# An antibody Fv against a Nocardiopsaceae acyl carrier protein

Our target was an acyl carrier protein from Nocardiopsaceae: MAEPLKMEEMVEIISTCAGVDTDPVTAATHTFEELGVDSLAVMGMVTEIEHRTGRRLAEGADSSPGPTDLLDLVNGTITKEA

The starting Fv, numbered sequentially along each chain, was: VH: EVQLVESGGGLVQPGGSLRLSCSASGFTVRKQNMHWVRQVPGKGLVWISFTMSWGGTAAYADSVRGRFIISRDNAKNTLYLEMNNLRGEDTAVYYCARELSTLDDWGQGTLVTVSS VL: DIQLTQSPDSLAVSLGERATINCKSSQSLSKKYLNFSLLNWYQQRPGQPPRLLIHWDSIRASGVPDRFSGSGFGTDFTLTITSLQAEDVAIYYCQQALPKPPTFGQGTKLEIK

A model of the two together, with the target as the first chain:
């Protein structure tokens, strides 16, 4: 089972899936729209996260307003059963 | 050597417009989040606006939203602040700043005075 | 908006002594998934633009002497200047970068006693 996803990993996923280079502070304090990450890119990021973690994310994950919100969804579902 | 030089300040009547420039050297403006911050003489610092690196979106303080427009010209390595419908409360020294971790490098400022 | 309140508004400290400036935020400046608070400190000497001193609560900016240190977490932060020198006469501002708009404290004027 994967450890909780960190903001550093989220920044890497944003770079690879959306082509947007950012940093953990900027990602933690902005929405995807403010970062220039469109909804198709967020959908691809959700798919990548599902592959990395081996888990399905909650419905609506691809509608997350920003990286922090998406991390909450990812990490909330990982720790809930334990 | 990183340098930021603001220009375009001056005296303007209420309701008027000005465009401030911030010429940058020692780094590429396109690659950095860039900010405008103002300071009423004898008073504290107030953040105004930023534009995100690599063509990201811009943001504004509520007090200037709809009146001020931040932009950049990557070919000239220059940041702009277009100020419209100026008010007396906009009188201040305007600084541009480069973000690395936060507001790491600042220009010397340009004074805007809004007075009849 | 997040309000930052500095204390004191001004202080006078003898050369070589220690100055302490406090900044209190109306909301926590900790961000889930970051190991530091999003609080910065700036120095503004008379007639000069602001200069970054401390970012992310405790990290000194390049070229800032060891006598400047930042500490705190969440809502309560402190800038400490040890071995005060004449060039440290300035106004000091804390600044938060959490939500937009970023906001600054009202400033603390440091003078030589």
């Amino acid at each position: 089972m994967a450890e909780p996803l960190k903001m550093e990993e989220m920044v890497e996923i944003i770079s690879t899936c959306a082509g947007v280079d950012t940093d953990p502070v900027t990602a933690a304090t902005h929405t995807f729209e403010e970062l220039g990450v469109d909804s198709l890119a967020v959908m691809g990021m959700v798919t990548e996260i599902e592959h990395r973690t081996g888990r399905r994310l909650a419905e609506g994950a691809d509608s997350s307003p920003g990286p922090t919100d998406l991390l909450d969804l990812v990490n909330g579902t990982i720790t809930k059963e334990a | 050597e990183v340098q930021l030089v603001e220009s375009g300040g001056g005296l303007v009547q209420p309701g008027g417009s000005l465009r401030l420039s911030c010429s940058a050297s020692g780094f590429t403006v396109r690659k950095q989040n860039m900010h405008w911050v103002r300071q009423v003489p004898g008073k504290g610092l107030v953040w105004i606006s930023f534009t995100m690196s690599w063509g990201g979106t811009a943001a504004y303080a509520d007090s200037v939203r709809g009146r001020f427009i931040i932009s950049r010209d990557n070919a000239k390595n220059t940041l702009y602040l277009e100020m419209n419908n100026l008010r007396g409360e906009d009188t201040a020294v305007y600084y541009c700043a480069r973000e690395l971790s936060t507001l790491d490098d600042w220009g010397q400022g340009t004074l805007v005075t809004v007075s009849s | 908006d997040i309000q930052l309140t500095q204390s004191p508004d001004s202080l006078a400290v003898s050369l070589g002594e220690r100055a302490t400036i406090n900044c209190k935020s109306s909301q926590s400046l900790s961000k889930k998934y970051l190991n530091f608070s999003l609080l910065n400190w700036y120095q503004q000497r008379p007639g000069q633009p602001p200069r970054l001193l401390i970012h992310w609560d405790s990290i000194r900016a390049s070229g800032v002497p060891d006598r400047f240190s930042g500490s705190g977490f969440g809502t309560d932060f402190t800038l400490t200047i040890t071995s005060l020198q004449a060039e440290d006469v300035a106004i000091y501002y804390c600044q938060q970068a959490l939500p937009k708009p970023p906001t600054f404290g009202q400033g603390t004027k440091l003078e030589i006693k």

Every structure here was computed, and every verdict on binding is a prediction drawn from a modeled interface, not a measurement.

## The light-chain loops and heavy CDR-H2

We began with light L34F, F36Y, L38Y and L98V. The starting Fv had no reliable pose, so we couldn't say what the old residues touched. In this variant, the predicted interaction with the target was weakened. It had no reliable pose either, leaving no contacts to explain why.

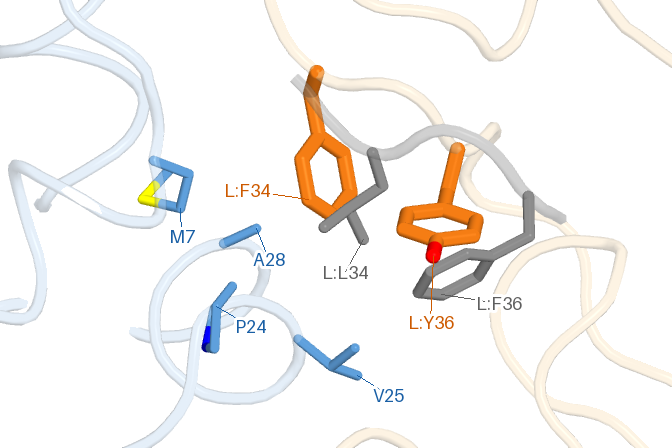
Light L34F and F36Y near target M7, P24, V25 and A28, with old side chains gray, new ones orange and target residues blue. These views use one predicted model apiece and draw its polar contacts as dashes; some don't hold up in repeat predictions, and the text doesn't count them.

Next came heavy M52S and light Y33K, again with no known contacts. This binder was predicted to underperform the running best, still the starting Fv. Its placement stayed uncertain, though losing two large side chains may have cost packing surface.

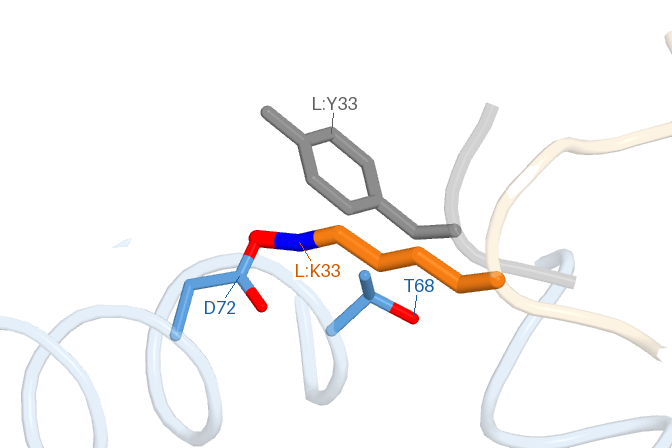
Light Y33K near target T68 and D72, with the old binder laid onto the new pose.

Then we had heavy T57V with light K31Y, Y33L and L34A, whose original partners were likewise unknown. The modeled interface was plausibly less stable. Without a dependable pose, we couldn't single out a swap.

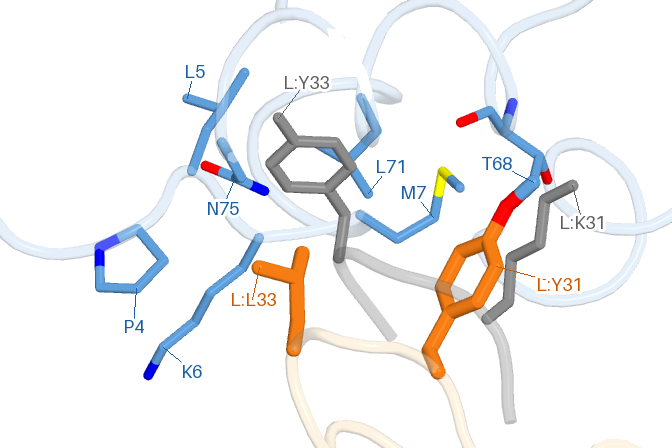
Light Y33L and K31Y near target M7, T68 and L71, with the old binder laid onto the new pose.

Light L98T came alone, replacing a CDR-L3 leucine with no established partner. We expected binding to be weaker than the running best's. No pose emerged to tell us why, and the starting Fv stayed in place.

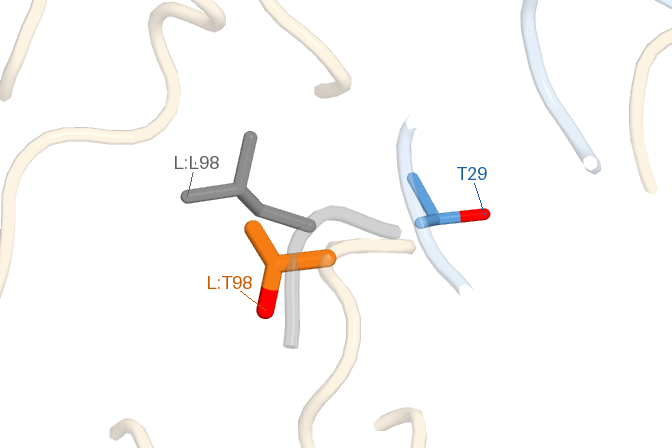
Light L98T near target T29.

## The heavy-chain loops and the acidic surface

Now take heavy G55S in CDR-H2 and heavy E99Q in CDR-H3, where neither old residue had assignable contacts. Predicted binding went up, and this became the running best. We now had a credible pose: heavy S55 hydrogen-bonded to the backbone of target E34, while heavy Q99 grazed target D23 and T26. Serine supplied a hydroxyl, and glutamine probably relieved repulsion from the aspartate, though we couldn't divide the credit.

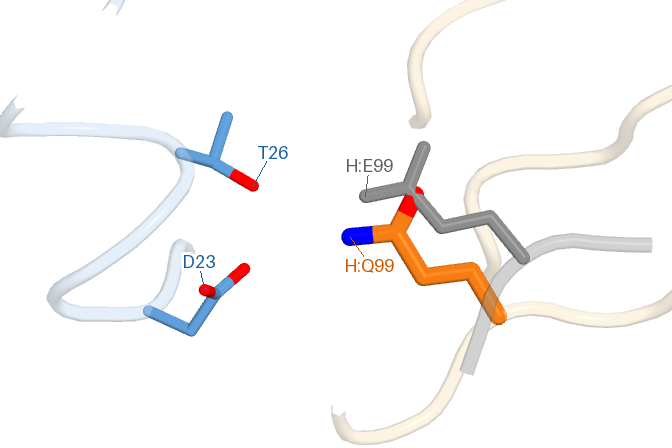
Heavy E99Q near target D23 and T26.

On that background came heavy W54Q and A58V. The tryptophan had packed against target D21 and hydrogen-bonded to its backbone; the alanine had no lasting contact. The predicted interaction was strengthened, and both swaps were kept. Heavy Q54 preserved those contacts and added target V20, heavy S55 reached target L35, and heavy V58 stayed unengaged. A slimmer, flexible side chain may have let the loop settle closer.

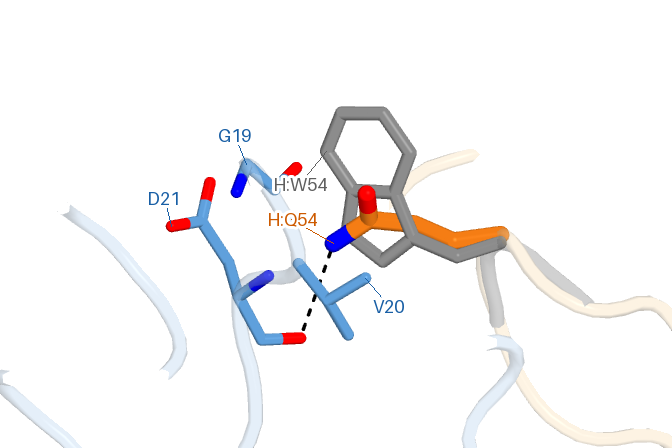
Heavy W54Q near target G19, V20 and D21.

## The light-chain edges and the hydrophobic patch

Light S30Y and A97T replaced residues with no steady hold on the target. This binder was predicted to bind less well than the running best. Light Y30 found no partner, and light T97 only brushed target T29. Light L34 gained target M7, but light F36 lost target V25 and light P99 lost target H30, so the cost may have been indirect.

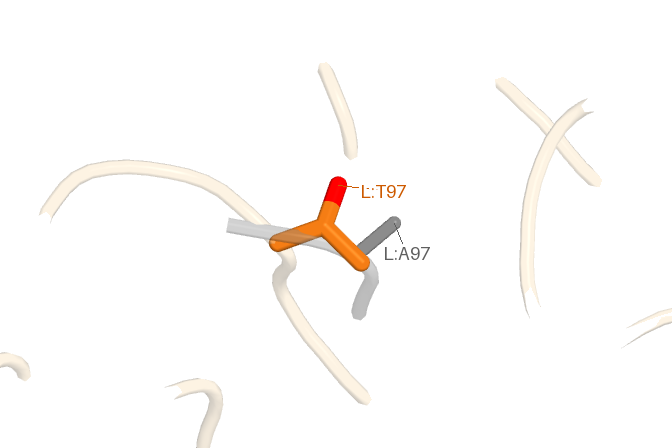
Light A97T, with no target residue close enough to be drawn.

Next, heavy F50D, Q54R and S55D arrived with light L38Y. Heavy F50 had grazed target H30, heavy Q54 had held target V20 and D21, heavy S55 had held target E34 and L35, and light L38 had rested against target V25. The modeled interface was plausibly far less stable, and the pose became unreliable. Aspartate at heavy 55 would have exchanged a hydrogen-bond donor for a negative charge near a glutamate, but that was only one suspect among four.

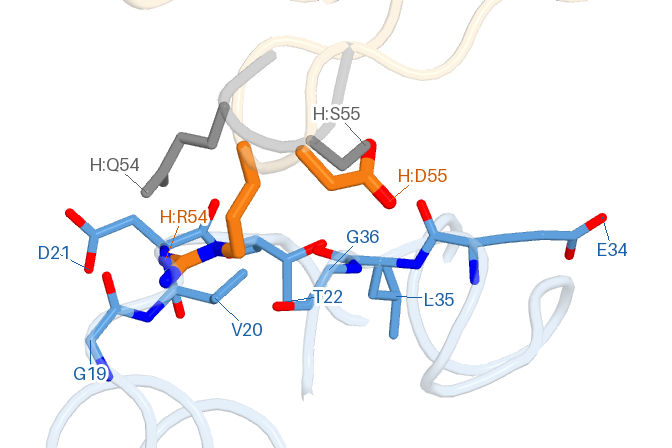
Heavy Q54R and S55D near target D21, E34 and L35, with the variant laid onto the earlier design's pose.

Then came heavy Q99N and light L34F. The glutamine had hydrogen-bonded to target T26, and the leucine had nestled against target P24, V25 and A28. We expected binding to be far weaker than the running best's. Again the pose was lost. Asparagine may have been too short, or phenylalanine too bulky, as it may also have been in our first design.

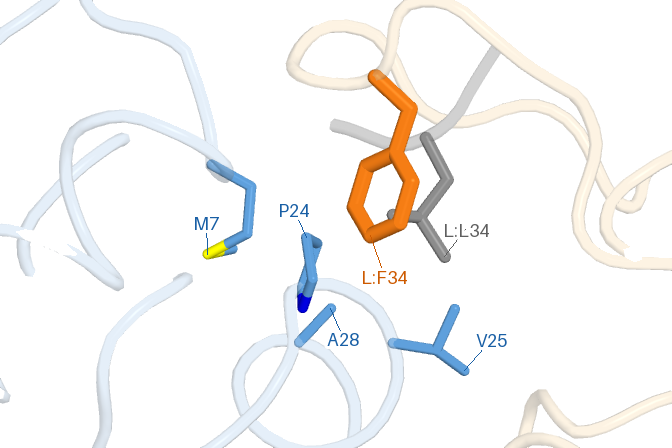
Light L34F near target M7, P24, V25 and A28.

The following design combined light L34I, S37N, P101E and P102W. Only the leucine had steady contacts, with that same hydrophobic patch. Predicted binding rose, and all four swaps were carried forward. Light I34 kept the leucine's partners, while the other three stayed out of contact. Light K31 picked up target A28, and light P99 lost target H30. The loops may have been subtly reshaped, but the contacts didn't settle the cause.

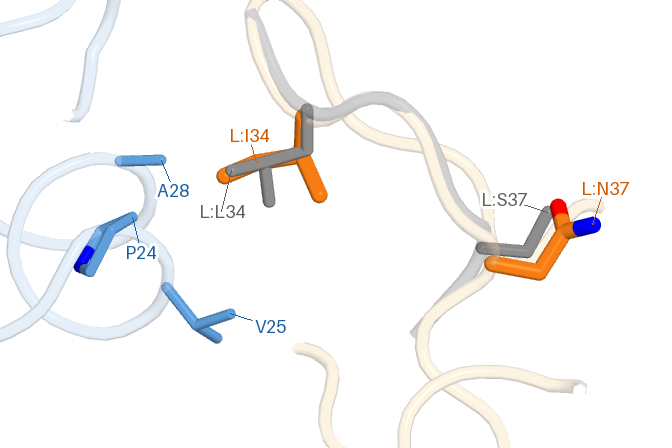
Light L34I and S37N near target P24, V25 and A28.

Light P99S was a lone swap of a CDR-L3 proline that had leaned on target T29. The modeled interaction was strengthened, giving us a new running best. Yet the serine made no lasting contact. Instead, light Y33 gained a backbone-to-backbone hydrogen bond with target M7 and packing against target N75, while losing a bond to the backbone of target L71. Removing the rigid proline perhaps let CDR-L1 seat better.

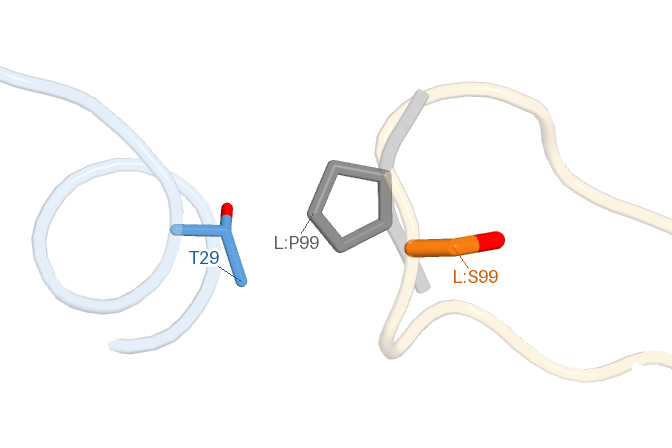
Light P99S near target T29.

## Polar contacts across both chains

We then saw heavy N33Q and S55T with light N35D and K100W. Heavy N33 had hydrogen-bonded to target T26, heavy S55 had held target E34 and L35, light N35 had skimmed target E8, and light K100 had formed a salt bridge with target E34. This binder was predicted to fall far short of the running best.

Both heavy-chain hydrogen bonds survived, though heavy T55 packed against target G36 instead of L35. Light D35 even gained a salt bridge to target K6. But light W100 could only lie against target H30 and E34, and the missing lysine charge was a likely contributor.

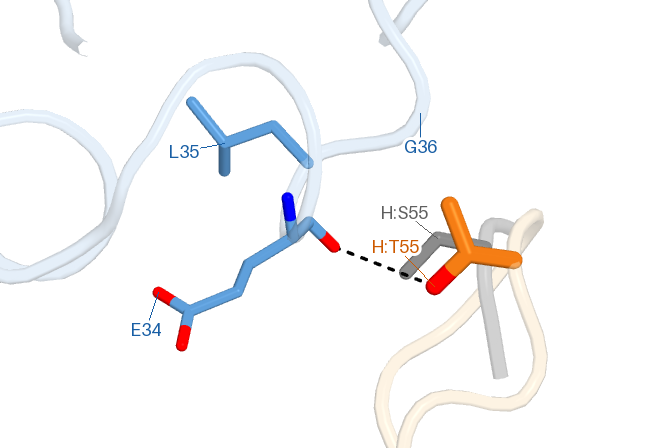
Heavy S55T near target E34, L35 and G36.

Next were heavy Q99E and light Y33D, I34L and N35G. Heavy Q99 had lightly touched target D23 and T26. Light Y33 had spanned target M7, T68, L71, D72 and N75, hydrogen-bonding to M7 and D72. Light I34 had contacted target M7, P24 and A28, and light N35 had skimmed target E8. The predicted interface was plausibly much less stable.

Heavy E99 hydrogen-bonded to target T26 but put negative charge beside target D23. Light D33 did likewise beside target D72, lost the tyrosine's packing, and saw neighboring light K32 lose its salt bridge to D72. Light L34 missed target P24, and light G35 made no steady contact. Repulsion and lost packing probably acted together.

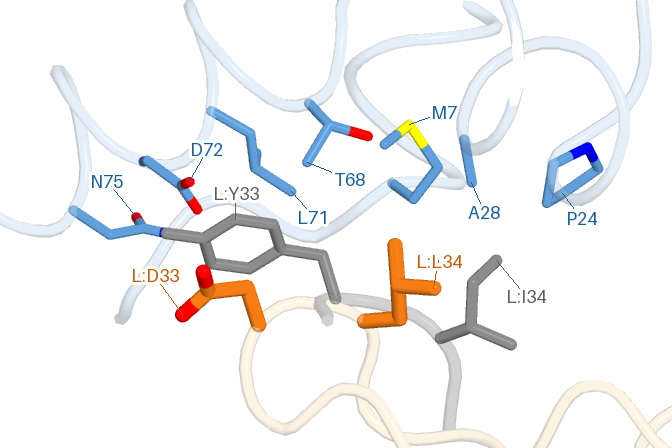
Light Y33D and I34L near target M7, P24, A28, L71 and D72.

## The rim around target A28

Heavy D104A and light K31E changed an aspartate with no steady contact and a lysine that had packed against target A28. We expected binding on par with the running best's, and neither swap was kept. Heavy A104 stayed unengaged, and light E31 still touched target A28, suggesting that this contact depended little on charge. Light Y33 lost packing with target M7, and light I34 with target A28, at no evident net cost.

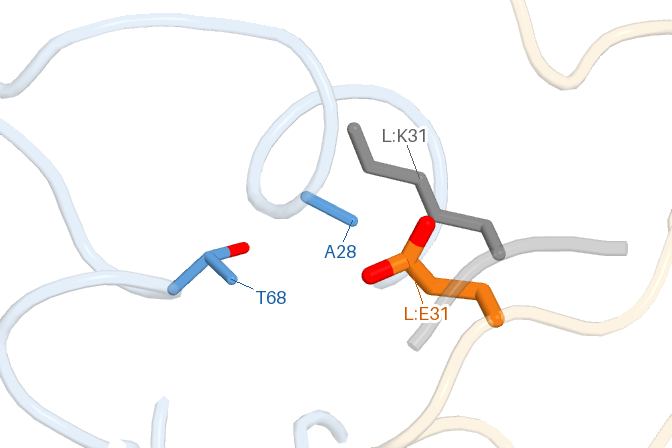
Light K31E near target A28 and T68.

Light K31E returned alongside heavy Q32H and light S30Y. Of the old residues, only the lysine had a steady partner, target A28. Predicted binding went up, and all three swaps were kept. Light E31 retained that contact, while heavy H32 and light Y30 made none that lasted. Light W56 gained target P24, but light I34 lost target A28 and light F36 lost target V25. These shifts didn't clearly explain the gain, and both light swaps had appeared before without a predicted benefit.

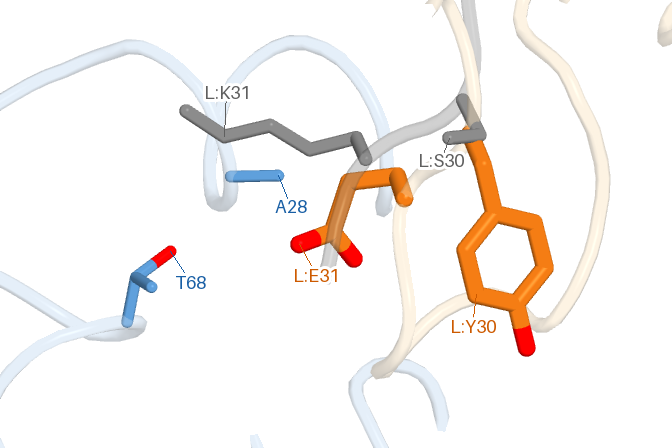
Light K31E and S30Y near target A28 and T68.

That design was the best overall, with a confidently modeled interface and far better predicted binding than the start: VH: EVQLVESGGGLVQPGGSLRLSCSASGFTVRKHNMHWVRQVPGKGLVWISFTMSQSGTVAYADSVRGRFIISRDNAKNTLYLEMNNLRGEDTAVYYCARQLSTLDDWGQGTLVTVSS VL: DIQLTQSPDSLAVSLGERATINCKSSQSLYEKYINFNLLNWYQQRPGQPPRLLIHWDSIRASGVPDRFSGSGFGTDFTLTITSLQAEDVAIYYCQQALSKEWTFGQGTKLEIK

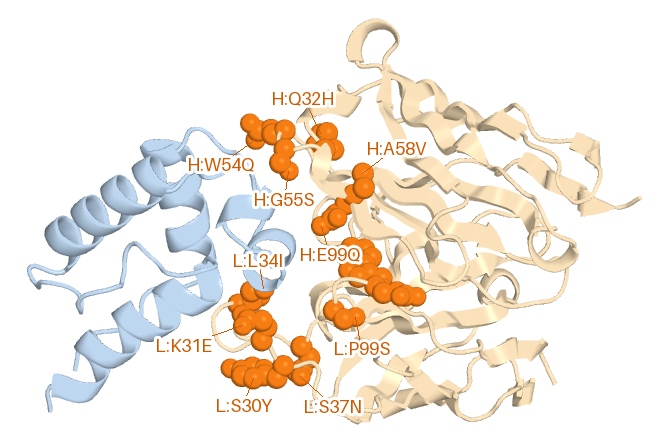
The whole final complex, with the target pale blue, the binder pale orange and side chains that differ from the start as orange spheres.

## What this target wanted

The predictions favored neutral hydrogen-bonding side chains on the heavy chain: N33 at target T26, Q99 at target D23 and T26, Q54 at the backbone of target D21, and S55 and T57 at the backbone of target E34. Heavy M52 supplied packing across target T26, H30, E34 and L35.

On the light chain, they favored Y33, with its ring against target M7, T68, L71 and D72 and hydrogen bonds to match. Hydrophobic light I34, L38 and W56 covered the patch around target P24 and V25, while light K32 and K100 paired with target D72 and E34. Serine was preferred over proline at light 99, apparently through indirect effects.

The predictions argued against acidic side chains at heavy 55, heavy 99 and light 33, against shortening heavy Q99, against aromatics at light 34 and 38, and against giving up light Y33 or K100. Those warnings came from grouped swaps, so each remained an inference.